Q: What is the target, and where does the binder sit on it?

A: It is a Sce7726 family protein from Actinomycetes, possibly a single domain. The site spans a helix, neighbouring strands and adjoining loops. All structures and binding outcomes here are predictions, with no measurements behind them.

Q: This is the target sequence: MRMRDIDVRQAMRSTLQHRKENESALILDEFDLCGEVRVDIAVLNGHLCGYELKSASDNLKRLPKQVRYYSAVLDYCNLVVAENHLDEALNMIHDFWGVYIARQTSNGRTFIRKLRNPKSNKSNIDPHALVQLLWRDETIDILTHYGFDRGVRSKTRTTCWDRMVDSFSLPQLRKLVHTQLKTRTNWRCDNLSLSNPDTTPEIEGHTLTCD

And this is the starting minibinder, our 94-residue template until a variant beats it: MSERSRRIAREVDEIVDYFLEDEEGFLARQAIYSYDVSEKVKELGKEVFREAKKKGSREVLRILFYMLFFADEPLSEEELKELYEKAKELLRSE

A model of the two together, with the target as the first chain:
């Protein structure tokens, strides 16, 4: 039996949900980056972390584009790759990417082993790519809160994003974007994660919306 | 011993080696949380894996990983509970 995409996702997600640093993390499936790629599993645990999953049945054609967009936006980038793709995929990612190997036992069970931890990508993030994680309304709300909102309500998303980049340093942008994502309540249906709604006043629960 | 049994034994030993090297318990989490069972059974599994690692008990770890990853069918909740209880008993006798 050949390793399926769902087998890799299930194994990785169950492990991520129970890491100590992820105790109150937001975990998202199919998280959009700039409308160009989707992160298979994104984790927001004080850092924005991404995991690209490559099962045995996948090919690596999209990986160069995924590497470019992940590396432009995420604090930590990880590849979770089936053993048959490992050597080729290692030549396609940066040395700061974390690597996990997905293996199948002789009786068809999937398990994942960590090969190496990622290194921080925080100083290399492109602020123009990072701000695109914000919806237009979220962007305007942030600009309004800090007093940089003059004239933005009649402007395009791109102009609002540019104002964010002009108004804040990269460390400030990271914090603003990550905070907004953590508090966002109206996730798109294609971001459907297994997060449960939380009615407590603390910011630990998440609400998924489906169109 | 059959060739299949020898191959499985090598695979189990490799998994045990990975688990013993893994300071954060990554493989144990996969083994425990891939089952849709009660929190009580999950907590028992965490206790058993913690103690087996602390004692370096390769025999108990082989039993655990064999049953969790190499059984022909996924274990039922009752079978999983029995596995963990037996492992706990074996660890006490070490």
């Amino acid at each position: 039996m050949r390793m399926r995409d769902i087998d890799v996702r299930q194994a990785m997600r169950s492990t991520l949900q129970h890491r100590k640093e992820n105790e109150s993390a937001l975990i998202l499936d199919e998280f959009d980056l700039c409308g160009e790629v989707r992160v298979d599993i994104a984790v927001l645990n004080g850092h924005l972390c991404g995991y690209e999953l490559k099962s045995a049945s996948d090919n690596l054609k999209r990986l160069p584009k995924q590497v470019r967009y992940y590396s432009a936006v995420l604090d930590y980038c990880n590849l979770v790759v089936a053993e048959n793709h490992l050597d080729e995929a290692l030549n396609m990612i940066h040395d700061f990417w974390g690597v996990y190997i997905a293996r199948q036992t002789s009786n068809g069970r999937t398990f994942i082993r960590k090969l190496r931890n990622p290194k921080s990508n925080k100083s290399n993030i492109d602020p123009h790519a990072l701000v695109q994680l914000l919806w237009r309304d979220e962007t305007i709300d942030i600009l309004t809160h800090y007093g940089f909102d003059r004239g933005v309500r009649s402007k395009t998303r791109t102009t609002c994003w540019d104002r964010m980049v002009d108004s804040f340093s990269l460390p400030q942008l990271r914090k603003l974007v990550h905070t907004q994502l953590k508090t966002r309540t109206n996730w798109r249906c294609d971001n459907l994660s297994l997060s449960n709604p939380d009615t407590t006043p603390e910011i630990e629960g998440h609400t998924l919306t489906c169109d | 011993m059959s060739e299949r049994s020898r191959r499985i034994a090598r695979e189990v030993d490799e998994i045990v080696d990975y688990f013993l090297e893994d300071e954060e318990g990554f493989l144990a989490r996969q083994a425990i949380y891939s089952y849709d069972v009660s929190e009580k059974v999950k907590e028992l599994g965490k206790e058993v894996f913690r103690e087996a690692k602390k004692k370096g008990s390769r025999e108990v770890l082989r039993i655990l990983f064999y049953m969790l990853f190499f059984a022909d069918e996924p274990l039922s909740e009752e079978e999983l509970k029995e596995l963990y209880e037996k492992a706990k008993e074996l660890l006490r006798s070490e």

Is the binder's Tyr33Lys variant worse at binding than the template?

A: Yes, it is predicted to be far worse. Tyr33, in binder helix 2, rests against target His18, and with lysine no reliable complex emerges. A flexible, charged chain may be a poor substitute for that ring.

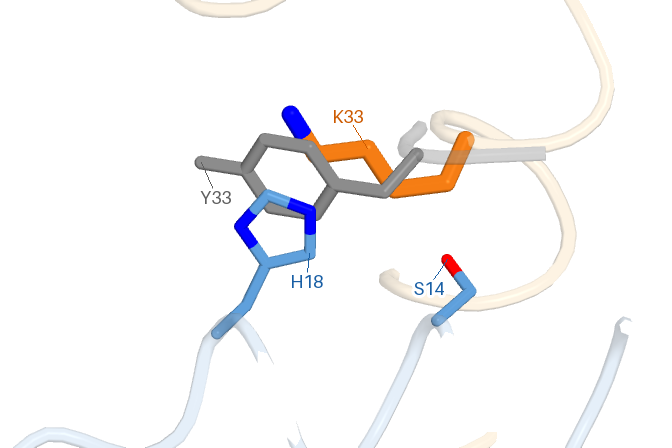
Tyr33Lys, with the old side chain gray, the new one orange, and target Ser14 and His18 blue. Here and below, any dashes link polar atoms that lie close in one sampled model; the description keeps to bonds found in a majority of the models.

Q: Is binding preserved in the Phe70Leu variant?

A: Yes, predicted binding is essentially preserved, and the template stays. In helix 4, leucine loses phenylalanine's packing against target Asn107, but retains the backbone hydrogen bond to it and still touches target Thr105. The ring seems dispensable.

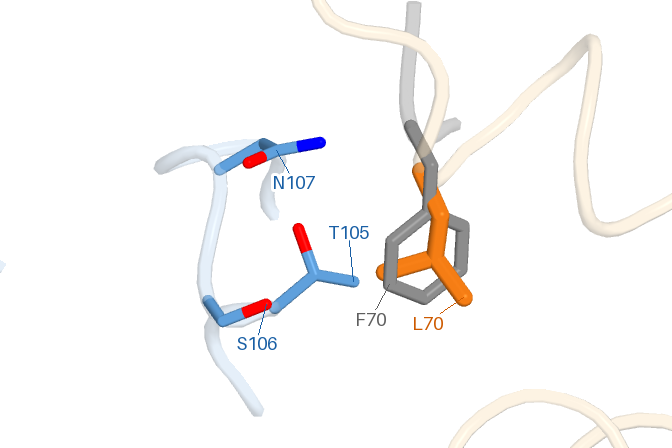
Phe70Leu, with target Thr105, Ser106 and Asn107.

Q: Does Phe69Asp enhance binding?

A: No, it sharply reduces predicted binding. Phe69, in helix 4, lies against target Phe111, and its backbone bonds to target Asn107. The variant has no convincing placement, probably because a carboxylate suits that aromatic surface poorly.

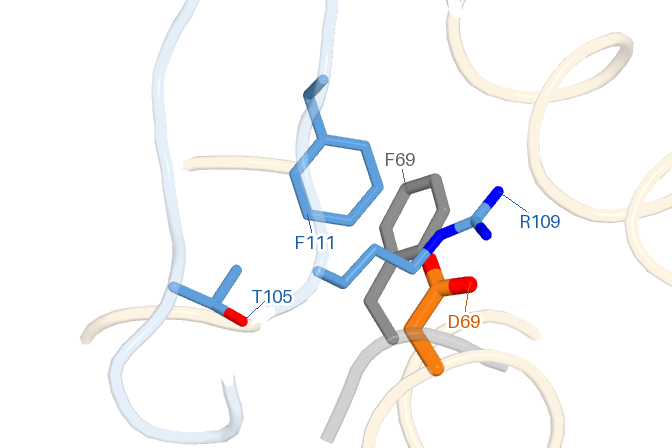
Phe69Asp, with target Thr105, Arg109 and Phe111.

Q: Is Arg7Tyr worse than the template?

A: Yes, far worse in the model. Arg7, in helix 1, leans on target Ser106, while tyrosine leaves the binding mode uncertain. A rigid ring may fit badly beside this loop.

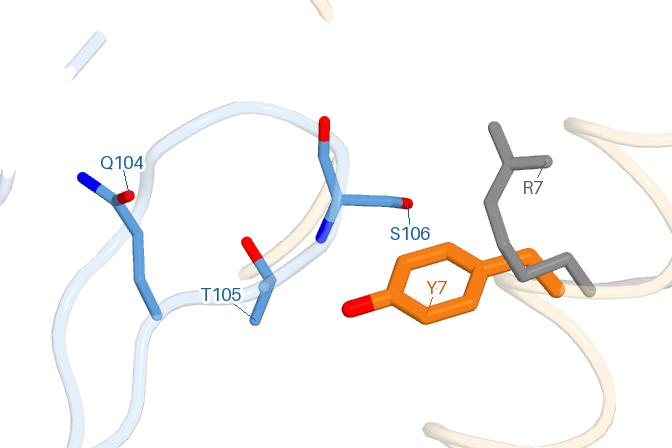
Arg7Tyr laid onto the template's pose, with target Gln104, Thr105 and Ser106.

Q: Is binding preserved with Glu11Thr?

A: No, it is expected to fall steeply. Glu11, in helix 1, hydrogen-bonds to both the backbone and side chain of target Ser106. Threonine is probably too short to do so, and no dependable complex is found.

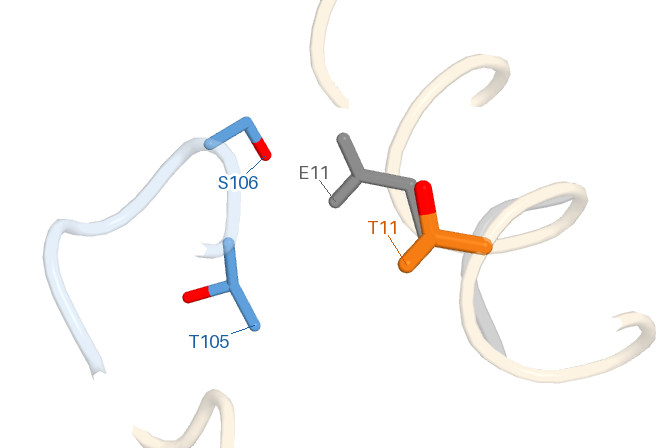
Glu11Thr laid onto the template's pose, with target Thr105 and Ser106.

Q: Does Leu68Phe enhance binding?

A: Yes, it enhances predicted binding and becomes the template. Leu68, in helix 4, has no lasting target contact, whereas Phe68 hydrogen-bonds through its backbone to target Arg109. Binder Asp22 gains a salt bridge to target Lys114, and binder Phe69 a backbone bond to target Thr105, while binder Ala71 loses its bond to target Asn107. The ring may act indirectly, adjusting how the binder sits.

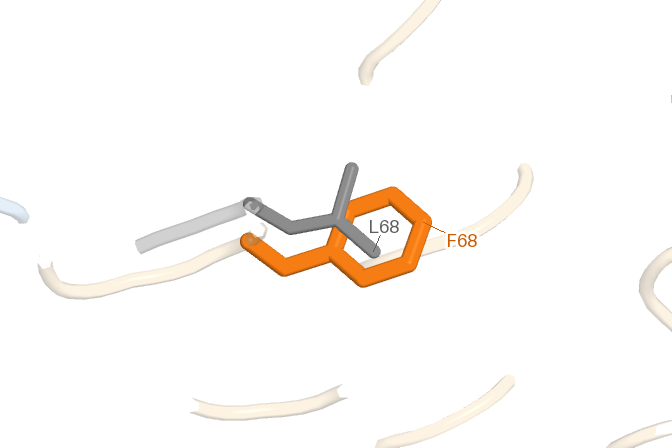
Leu68Phe, with no target residue near enough to draw.

Q: Is Arg29Tyr worse than this template?

A: No, they are computed to be comparable, so arginine stays. Both side chains reach from helix 2 to target Thr15, His18 and Arg19. Tyrosine removes a positive charge near Arg19, but that repulsion apparently costs little.

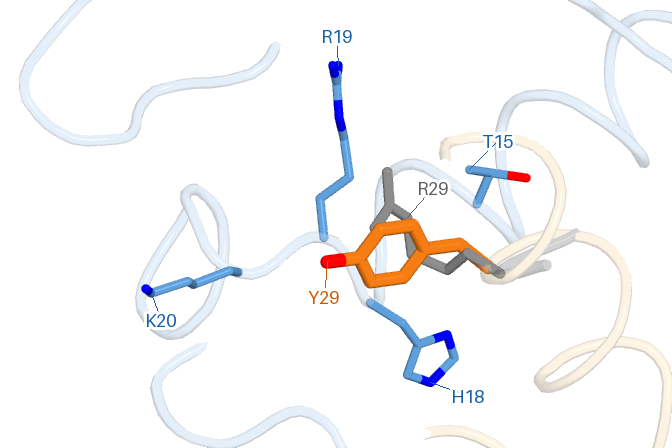
Arg29Tyr, with target Thr15, His18, Arg19 and Lys20.

Q: Is binding preserved with Phe26Asp?

A: Preserved and improved, by prediction, so the template now carries Phe26Asp/Leu68Phe. Phe26, in helix 2, touches target Met12, Thr15, Tyr100 and Ile112. Aspartate keeps only Thr15 but forms a salt bridge with target Arg19. Elsewhere in the binder, Gln30 gains a hydrogen bond to Thr15, Arg29 stops touching that residue, and Asp22 loses its bridge. The new polar pairings seem to outweigh the lost hydrophobic contact.

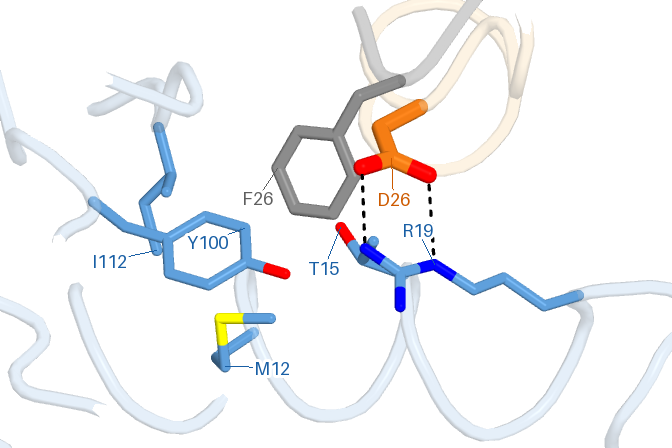
Phe26Asp, with target Met12, Thr15, Arg19, Tyr100 and Ile112.

Q: Does Glu24Asp enhance binding?

A: No, it reduces modelled binding. Glu24, in the loop before helix 2, forms salt bridges with target Arg19 and Lys114. Aspartate holds only Lys114 and remains near the negative charge of target Glu21. Being one carbon shorter, it probably cannot span both partners.

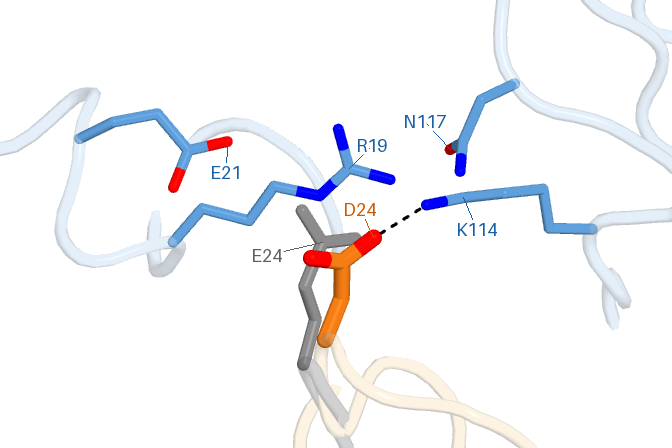
Glu24Asp, with target Arg19, Glu21, Lys114 and Asn117.

Q: Is Glu11Met worse than the template?

A: Yes, predicted binding is far worse, with no trustworthy arrangement of the pair. Methionine has glutamate's reach but lacks the carboxylate that bonds to target Ser106, suggesting that length alone is insufficient.

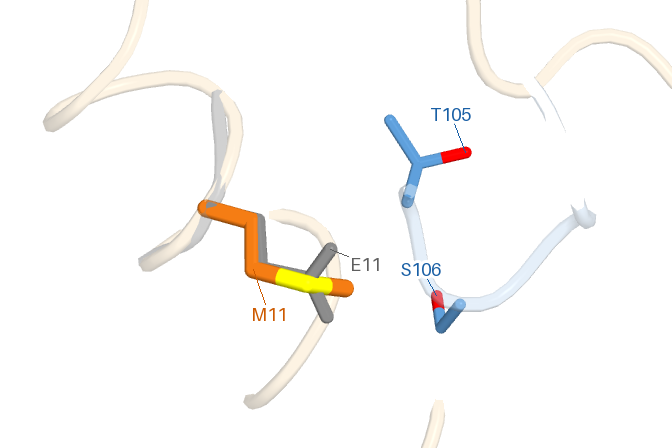
Glu11Met laid onto the template's pose, with target Thr105 and Ser106.

Q: Is binding preserved with Tyr33Phe?

A: No, it is reduced in the model. The ring still meets target His18, but binder Tyr18 trades its contacts with target Arg103 and Phe111 for a bond to the backbone of target Lys114. How removing the hydroxyl would cause that shift is unclear.

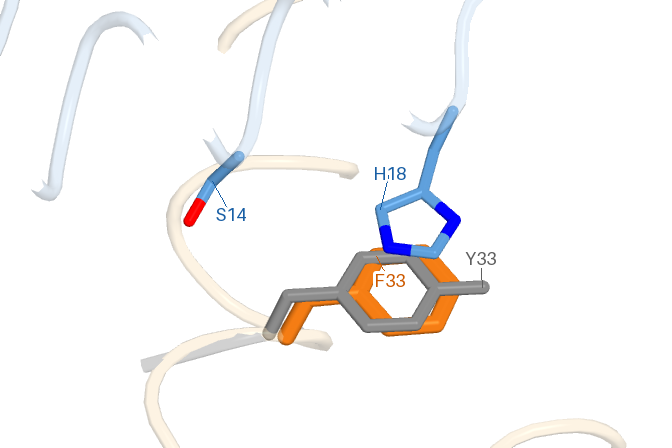
Tyr33Phe, with target Ser14 and His18.

Q: Does Tyr33Gly enhance binding?

A: No, it reduces expected binding. Glycine gives up the packing against target His18. Its backbone bonds to target Ser14, and binder Arg29 bonds to the His18 backbone, apparently without making up the loss. Glycine may also loosen the helix.

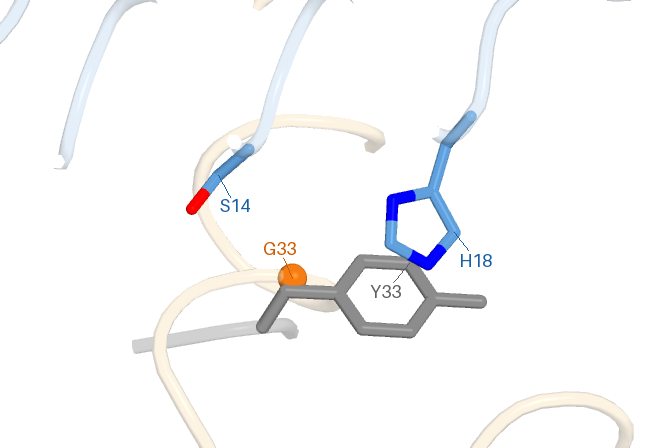
Tyr33Gly, with target Ser14 and His18.

Q: Is Leu90Ile worse than the template?

A: Yes, it is computed to be worse. Neither residue makes a lasting target contact from helix 5, so the contacts offer no explanation.

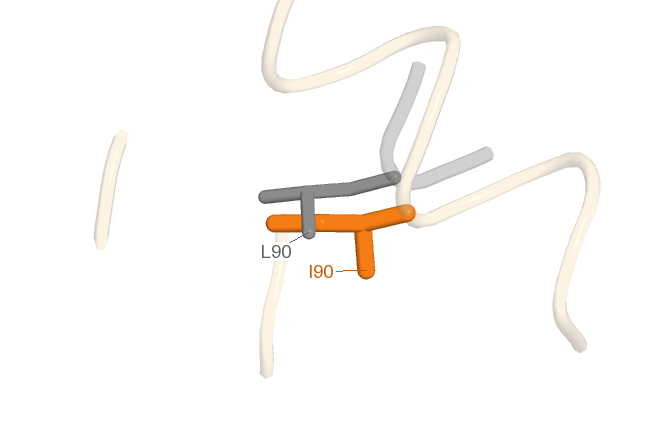
Leu90Ile, with no target residue near enough to draw.

Q: Is binding preserved with Tyr18Lys?

A: No, predicted binding is greatly reduced. Tyr18, in helix 1, hydrogen-bonds to target Arg103 and lies against target Phe111 and Arg113. Lysine loses all of this and puts a positive charge beside Arg113, which likely repels it.

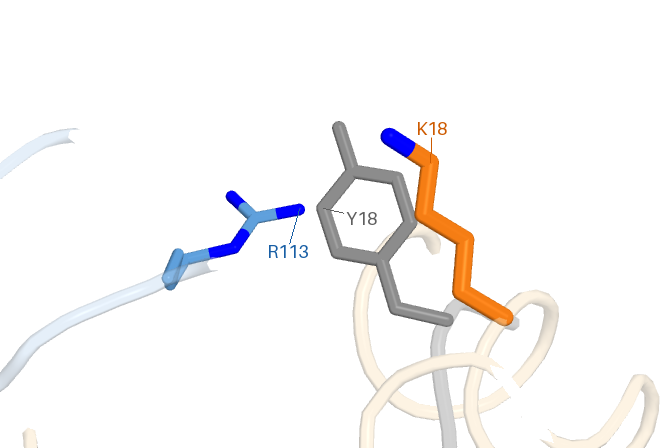
Tyr18Lys, with the old binder laid onto the new pose and target Arg113 shown.

Q: Does Asp26Tyr enhance binding?

A: No, it greatly reduces modelled binding. Tyrosine touches target Thr15, Arg19, Tyr100 and Lys114, and hydrogen-bonds to Arg19 and Tyr100. However, the salt bridge to Arg19 goes, as does binder Gln30's bond to Thr15. As with phenylalanine, broader contact seems to be worth less than those pairings.

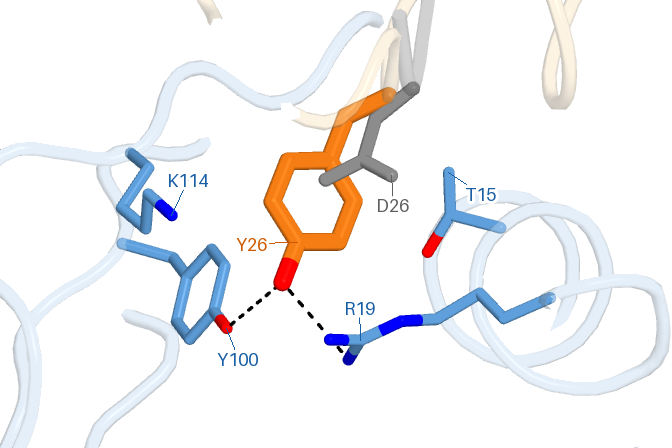
Asp26Tyr, with target Thr15, Arg19, Tyr100 and Lys114.

Q: Is Tyr18Leu worse than the template?

A: Yes, far worse by prediction. Leucine still touches target Arg113 but loses Phe111 and the hydrogen bond to Arg103. Since a neutral replacement also fares badly, tyrosine's ring and hydroxyl probably matter in themselves.

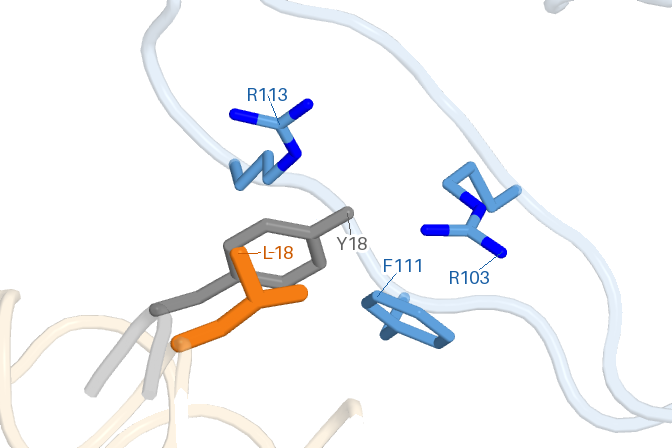
Tyr18Leu, with target Arg103, Phe111 and Arg113.

Q: Is binding preserved with Glu11Ser?

A: No, it is expected to be much weaker. Serine loses the bonds to target Ser106 and finds no stable partner. Together with threonine and methionine, this suggests that the position needs both reach and a good hydrogen-bond acceptor.

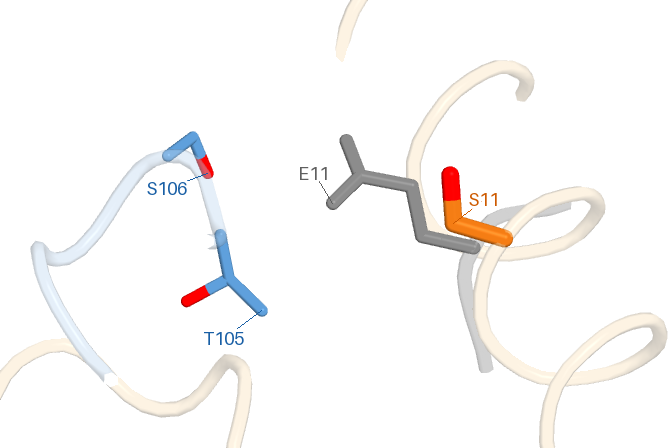
Glu11Ser, with target Thr105 and Ser106.

Q: Which design is best overall?

A: The Phe26Asp/Leu68Phe variant, which has a confidently modelled interface and is predicted to bind far better than the start. Its sequence is: MSERSRRIAREVDEIVDYFLEDEEGDLARQAIYSYDVSEKVKELGKEVFREAKKKGSREVLRILFYMFFFADEPLSEEELKELYEKAKELLRSE

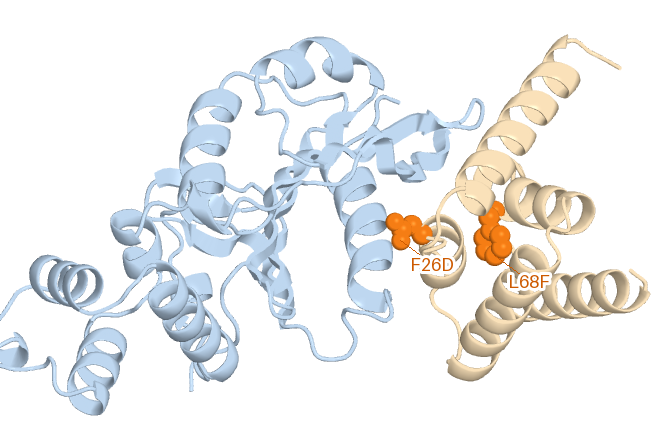
The final complex, with the target pale blue, the binder pale orange, and the Phe26Asp/Leu68Phe side chains as orange spheres.

Q: What does this target want from a binder?

A: Along the target's strands and loop, the predictions favor binder Glu11 reaching Ser106, Tyr18 bonding to Arg103 while covering Phe111 and Arg113, and Phe69 against Phe111. Binder Ile15 and Leu27 also touch Phe111, and Glu14 pairs with Arg103, though no variant tests them. Phenylalanine is preferred to leucine at binder position 68, perhaps indirectly.

Around the target's helix, they favor acidic binder residues facing Arg19: aspartate at 26, and glutamate at 24, long enough to reach target Lys114 too. Against target His18, binder Tyr33 beats lysine, phenylalanine and glycine. The binder tolerates tyrosine at 29 and leucine at 70.

The predictions argue against short or nonpolar side chains at binder position 11, lysine or leucine at 18, a shorter acid at 24, aromatic rings at 26 and aspartate at 69. They also favor keeping binder Arg7 and Leu90, although neither has a steady target contact in the final complex.